Tuning a minibinder against SarZ

The starting design is a 65-residue helical minibinder, modelled against the HTH-type transcriptional regulator SarZ from Helicobacter.

Target sequence: MIKDKHLGHQIGRVSRNFQAFFINELKAYNLSFEQGVVLLYIEEDSQIYINHIAKELDKNKATISREIQRLIAKGFASKKLAQNDKRTYIFTLTPKGKNASLLLRTKLMQLEALIHEICTQQEIDTCLDVLTRIRLMLEDALLKQSQLA

Starting binder: MTLYEYLDKIFDEAEKYPASKEFLKYKDFFVEKIERAVKRGKLSEEEAEELLKKMEKVFEKLKKQ

Structure prediction before any mutation:
């Protein structure tokens, strides 16, 4: 069966289940999964630039800008001009955003505990290495594909 | 940041910001995590007692909101 023996199919199934695992916490704040991820990146780096988030999420700046604007409109984040660059915004979480981040981080901590019940740290580290190598190979292949087009 | 400092910060944040009562669902998870951390040597028994006491205070406050 293609779905049981093919890495890409299994990655897709796991990804959908990871997103579903957070559904109630996201609903508590009327957040999409992508908005939740962006919110967590803002919490991790209190003076984050949009280019960094876009790179980490492998998405274009316009997409990330739209999700940040929705977070700001919903009251989860605020923006401020960088002190040493008046054309660049930095983003921080509001109290509401910090509360949402706390709930999402707690759910993530629960997921990590469940994973450690069935996987050793070494298995997790190996999996992360394999996934990183695949991601970098695909990034290179997609770049070459766009250059030939 | 140590595990003690990380959990202490989580409970401070839960008390400080207008709370989602959804956080209350995690009481048993935190108790289990703290107890396992003592067994694994990542928290002292004194640190665990302090964290559990703080957690109970925070959760009582959240229930009253």
């Amino acid at each position: 069966m293609i779905k049981d023996k093919h890495l890409g199919h299994q990655i897709g199934r796991v990804s959908r289940n990871f997103q579903a695992f957070f559904i109630n916490e996201l609903k508590a704040y009327n957040l999409s999964f992508e908005q939740g991820v962006v919110l967590l990146y803002i919490e991790e780096d209190s003076q984050i630039y949009i280019n960094h988030i876009a790179k980490e999420l492998d998405k274009n700046k316009a997409t990330i800008s739209r999700e940040i604007q929705r977070l700001i409109a919903k009251g989860f984040a605020s923006k401020k001009l960088a002190q040493n660059d008046k054309r660049t915004y930095i983003f921080t979480l509001t109290p509401k955003g910090k509360n949402a981040s706390l709930l999402l981080r707690t759910k993530l901590m629960q997921l990590e505990a469940l994973i450690h019940e069935i996987c050793t740290q070494q298995e997790i580290d190996t999996c992360l290495d394999v996934l990183t190598r695949i991601r970098l190979m695909l990034e290179d292949a997609l770049l070459k594909q766009s250059q030939l087009a | 940041m140590t595990l003690y400092e990380y959990l202490d910060k989580i409970f401070d944040e839960a008390e400080k910001y207008p709370a989602s009562k959804e956080f209350l669902k995690y009481k048993d998870f935190f108790v289990e995590k703290i107890e396992r951390a003592v067994k694994r040597g990542k928290l002292s028994e004194e640190e665990a007692e302090e964290l559990l006491k703080k957690m109970e205070k925070v959760f009582e406050k959240l229930k009253k909101q």

The binder lays its first two helices and their connecting loop along the target helix spanning K98 to E117. Binder Y6, I10, F23, Y26, F29 and F30 cover a stretch that includes target L102, L103, T106 and M109, while binder E13 and R36 form salt bridges with target R105 and E117.

All structures and effects on binding here come from computation, not experiment. Each mutant is compared with the parent, the best design up to that point. Residues belong to the binder unless marked as the target's.

1. What does K33L do in helix 2? It is predicted to be neutral, and the parent stays. Lysine rests against target M109, whereas leucine only grazes it, so the more hydrophobic side chain brings no extra packing.

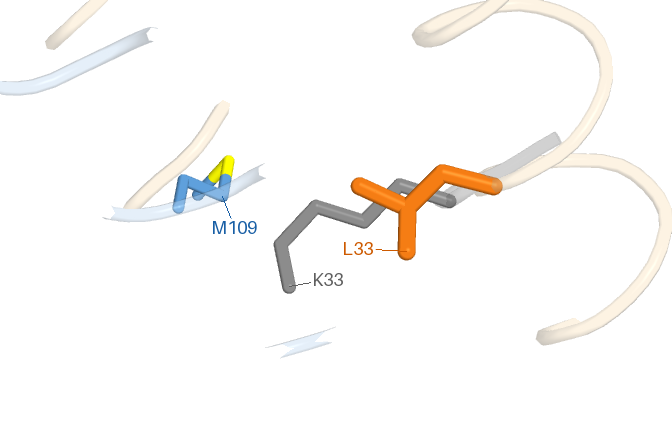
K33L beside target M109, with the old side chain gray, the new one orange and target residues blue. These views use one predicted model apiece and draw its polar contacts as dashes; some don't hold up in repeat predictions, and the text doesn't count them.

2. How does S20M in the loop fare with E22R in helix 2? Computed binding goes down sharply, and both are dropped. In the parent, S20 lies against target Y29 and E22 against target L103. The mutant cannot be placed reliably on the target, so its contacts offer no explanation.

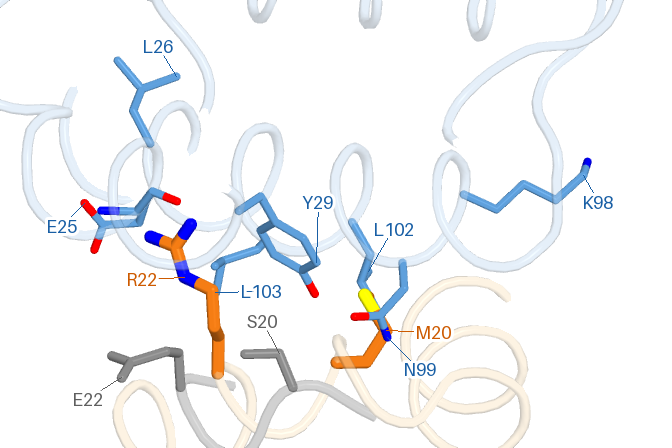
S20M and E22R laid onto the parent's pose, near target Y29, N99, L102 and L103.

3. What if K33L is paired with Y6K in helix 1? Predicted affinity is higher, and this becomes the parent. K6 largely gives up the tyrosine's contact with target M109, while L33 and I10 now lean on that methionine. Since K33L alone was neutral, Y6K seems to matter, perhaps by making room for these aliphatic side chains.

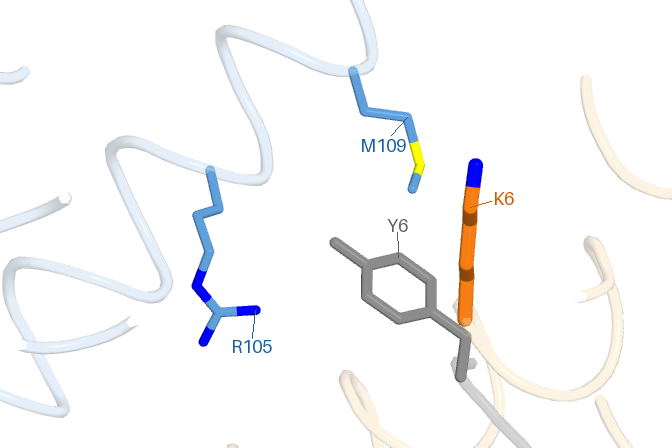
Y6K with target R105 and M109.

4. What comes of E22Q and Y26F in helix 2? The pair is predicted to strengthen binding and is kept. Q22 holds the contact with target L103 without a charge. F26 loses the tyrosine's hydrogen bond to target E25, stays against target L103, T106 and K107, and adds target Q110. The hydroxyl looks dispensable, though either mutation could supply the gain.

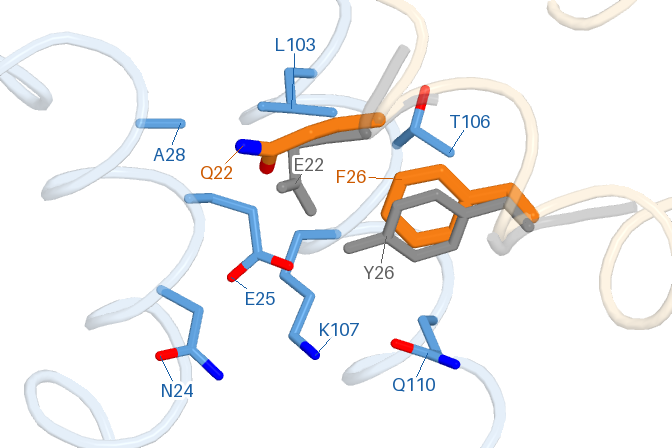
Y26F and E22Q among target E25, L103, T106, K107 and Q110.

5. How do the loop mutations P18G and S20P combine with R36K in helix 2? The mutant scores above the parent and replaces it. G18 loses a backbone hydrogen bond to target N99, and Y17 leaves target P95. However, P20 nestles against target Y29, N99 and L103, where serine only brushed the tyrosine. K36 preserves the salt bridge to target E117, and R40 joins it. Closer loop packing and added charge pairing are both plausible causes.

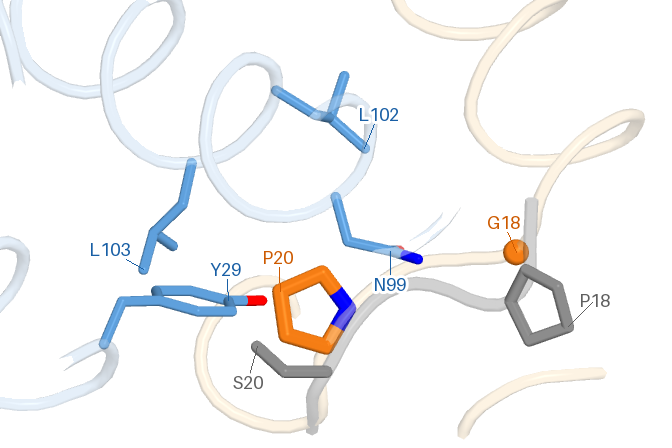
S20P and P18G near target Y29, N99, L102 and L103.

6. What about K9Q and E13Q in helix 1? Computed binding hardly moves, so neither is adopted. Position 9 remains peripheral. Q13 removes a negative charge near target E43, but trades the salt bridge with target R105 for hydrogen bonds to that arginine and the backbone of target K98. These effects may cancel.

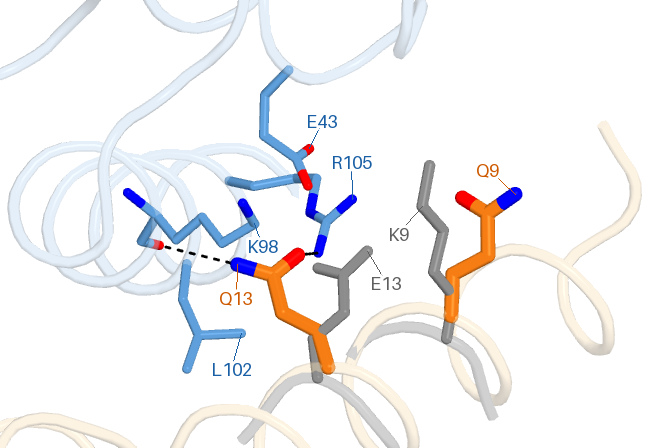
E13Q and K9Q with target E43, K98, L102 and R105.

7. What follows from Y17F in helix 1 and F26N in helix 2? Predicted affinity is lower, and the parent stands. F17 meets target K98 just as tyrosine does. N26 hydrogen-bonds to target Q110 and still touches target T106, but lets go of target K107. F23 also slips off target T106, and K25 loses its salt bridge to target E25. Removing the ring at 26 is the likelier cause.

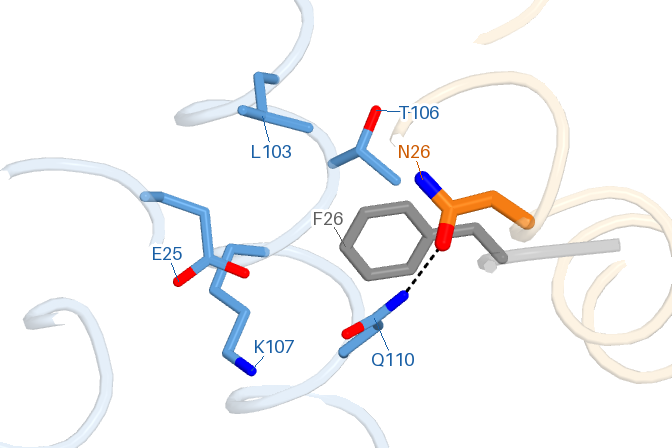
F26N facing target E25, L103, T106, K107 and Q110.

8. What does E13Y do on its own? It is predicted to be beneficial and is carried forward. Tyrosine gives up the salt bridge to target R105 but removes the like charge near target E43. It hydrogen-bonds to the backbone of target K98 and spreads over target K98, L102 and R105, although P20 leaves target Y29. Q13 offered the same backbone bond and charge removal without a gain, which suggests that the ring's packing is what counts.

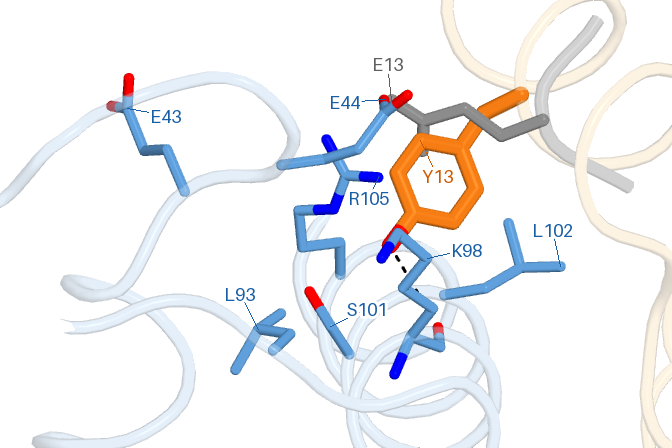
E13Y among target E43, K98, L102 and R105.

9. How does A19D in the loop work with K36V in helix 2? The mutant scores below the parent and is set aside. Position 19 makes only glancing contact either way. Valine cannot pair with target E117, and R40 loses its bridge there too. P20 leaves target N99 and F29 leaves target A113. These losses apparently outweigh new contacts of Y13 with target E43 and Y17 with target P95.

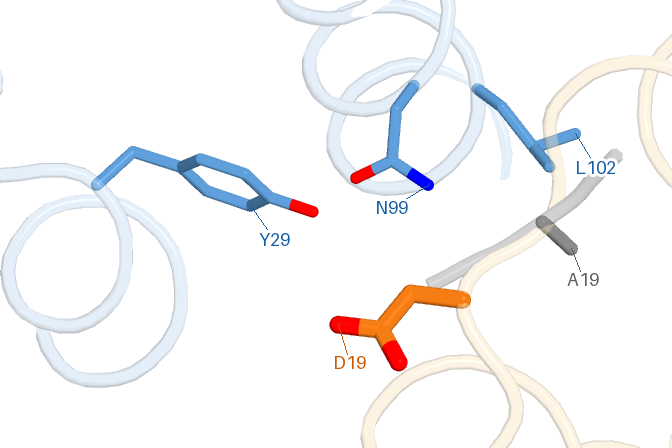
A19D near target Y29, N99 and L102.

10. What happens with I10W and Y13Q in helix 1 plus L33M in helix 2? They are predicted to weaken binding greatly, and none is kept. W10 extends from target L102 to target R105 and M109, and M33 retains leucine's contact with target M109. Q13 loses the tyrosine's packing and backbone hydrogen bond, while R40 parts from target E117. The missing ring probably hurts, and the bulk of W10 may too.

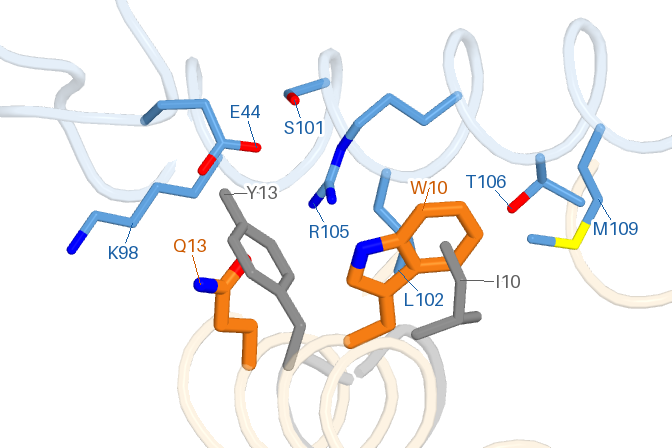
I10W and Y13Q with target K98, L102, R105 and M109.

11. Do L7V in helix 1 and K25Y in helix 2 make a difference? Predicted affinity is about the same, and the parent remains. Valine scarcely reaches target M109, which leucine touches, and Y25 finds no lasting partner in place of the salt bridge to target E25. Neither contact appears essential.

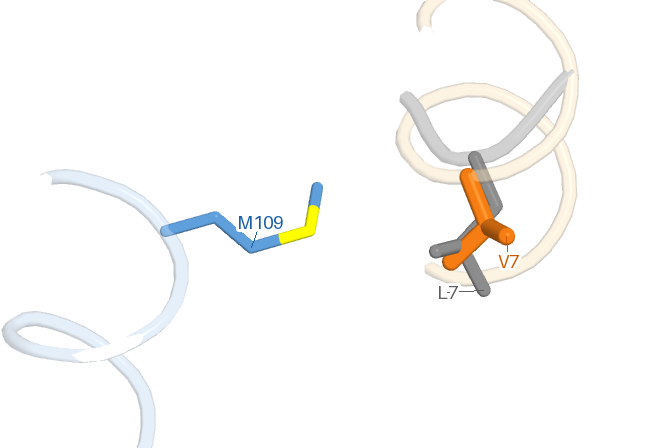
L7V beside target M109.

12. Where does Y17W in helix 1 lead with F23M and R40N in helix 2? Computed binding goes down, so all are discarded. W17 still lies on target K98, and M23 keeps target L102 and T106 while adding target L103. N40 forfeits the salt bridge to target E117. That is the clearest loss, although flexible methionine may also fill its site less well than a ring.

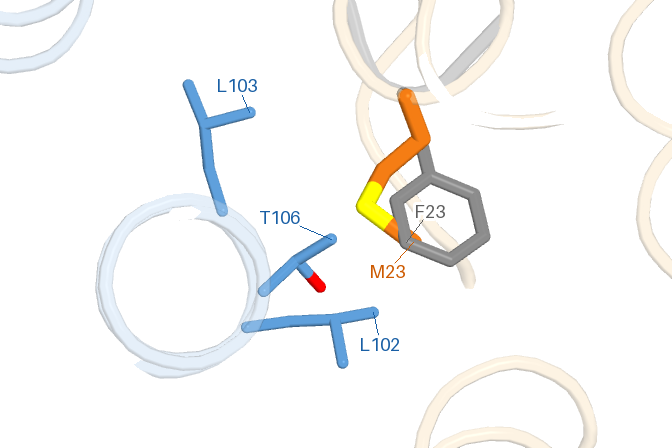
F23M against target L102, L103 and T106.

13. And G18Y in the loop with F23I and K36R in helix 2? The combination is predicted to be strongly deleterious and goes no further. Y18 only skims target N99. I23 keeps target T106 but shifts from target L102 to L103. R36 maintains its bridge to target E117, while R40's disappears. A poorer fit at 23 or lost glycine flexibility could contribute, but the mutations cannot be separated.

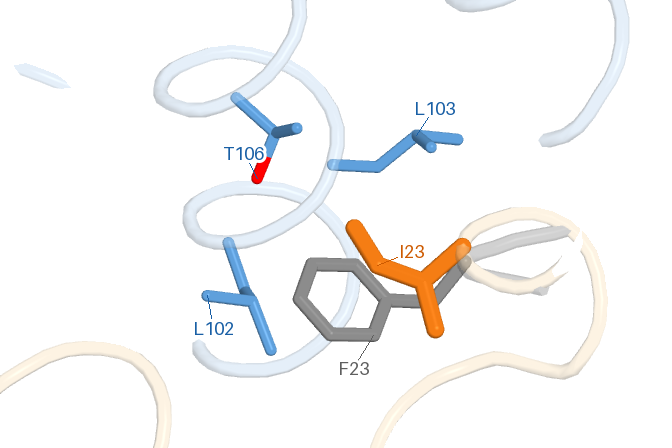
F23I with target L102, L103 and T106.

14. What results from combining Y13K with F26N? This mutant scores far below the parent, which is retained. K13 forms a salt bridge with target E43 but abandons the tyrosine's hold on target K98, L102 and R105. N26 again hydrogen-bonds to target Q110, losing target L103 and K107. New polar bonds seem a poor exchange for two packed rings.

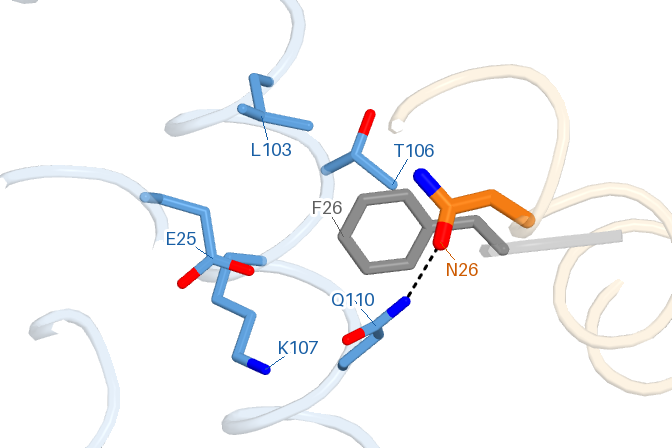
F26N with target L103, T106, K107 and Q110.

15. Does K9R in helix 1 matter? It is predicted to be neutral and is not taken up. Neither side chain keeps in touch with the target, consistent with a position outside the interface.

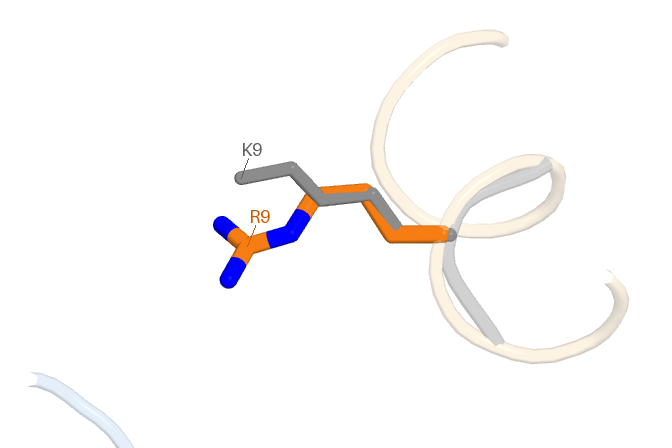
K9R, with no target residue close enough to be drawn.

16. What do L7A and Y13W do in helix 1? Computed binding goes up, and both are kept. W13 gives up the backbone hydrogen bond and target R105, stays on target K98 and L102, and reaches target E44 and L93. A7 withdraws from target M109 as F30 settles against it, and L3 meets target E112 and A113. The larger ring and the room left by alanine may both help.

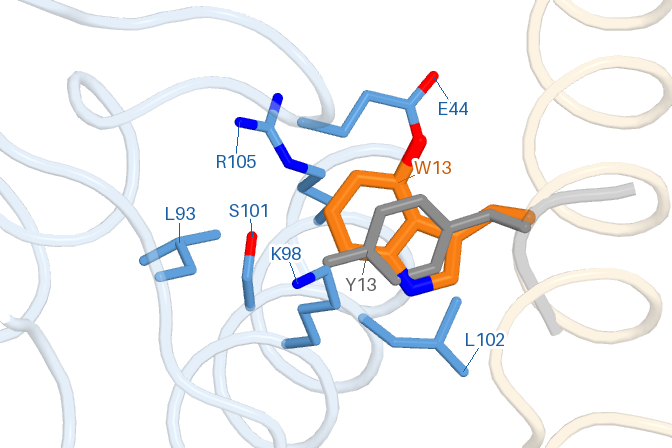
Y13W among target E44, L93, K98, L102 and R105.

This last mutant is the best overall, with a confidently modelled interface and predicted binding far above the start. It carries Y6K, L7A, E13W, P18G, S20P, E22Q, Y26F, K33L and R36K.

Final binder: MTLYEKADKIFDWAEKYGAPKQFLKFKDFFVELIEKAVKRGKLSEEEAEELLKKMEKVFEKLKKQ

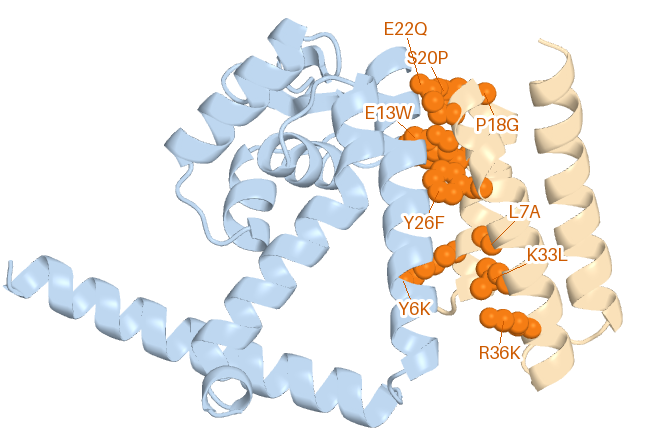
The final complex, with the target pale blue, the binder pale orange and side chains that differ from the start as orange spheres.

Against SarZ, the predictions favor broad hydrophobic coverage of the target helix. The best-supported preference is a large aromatic at 13, over target K98 and L102. Phenylalanines at 23, 26, 29 and 30 cover the stretch from target L102 to A113, though 29 and 30 were never varied. I10 and P20 add compact packing on target L102 and L103. At the edge, positive side chains at 36 and 40 pair with target E117, and K6 with target E112. Positions 9 and 25 look tolerant.

The predictions argue against swapping the rings at 13 or 26 for nonaromatic polar residues, even when new bonds form. Replacing F23, enlarging I10 and removing the charge at 36 or 40 also look unfavorable, although each was tried only alongside other mutations.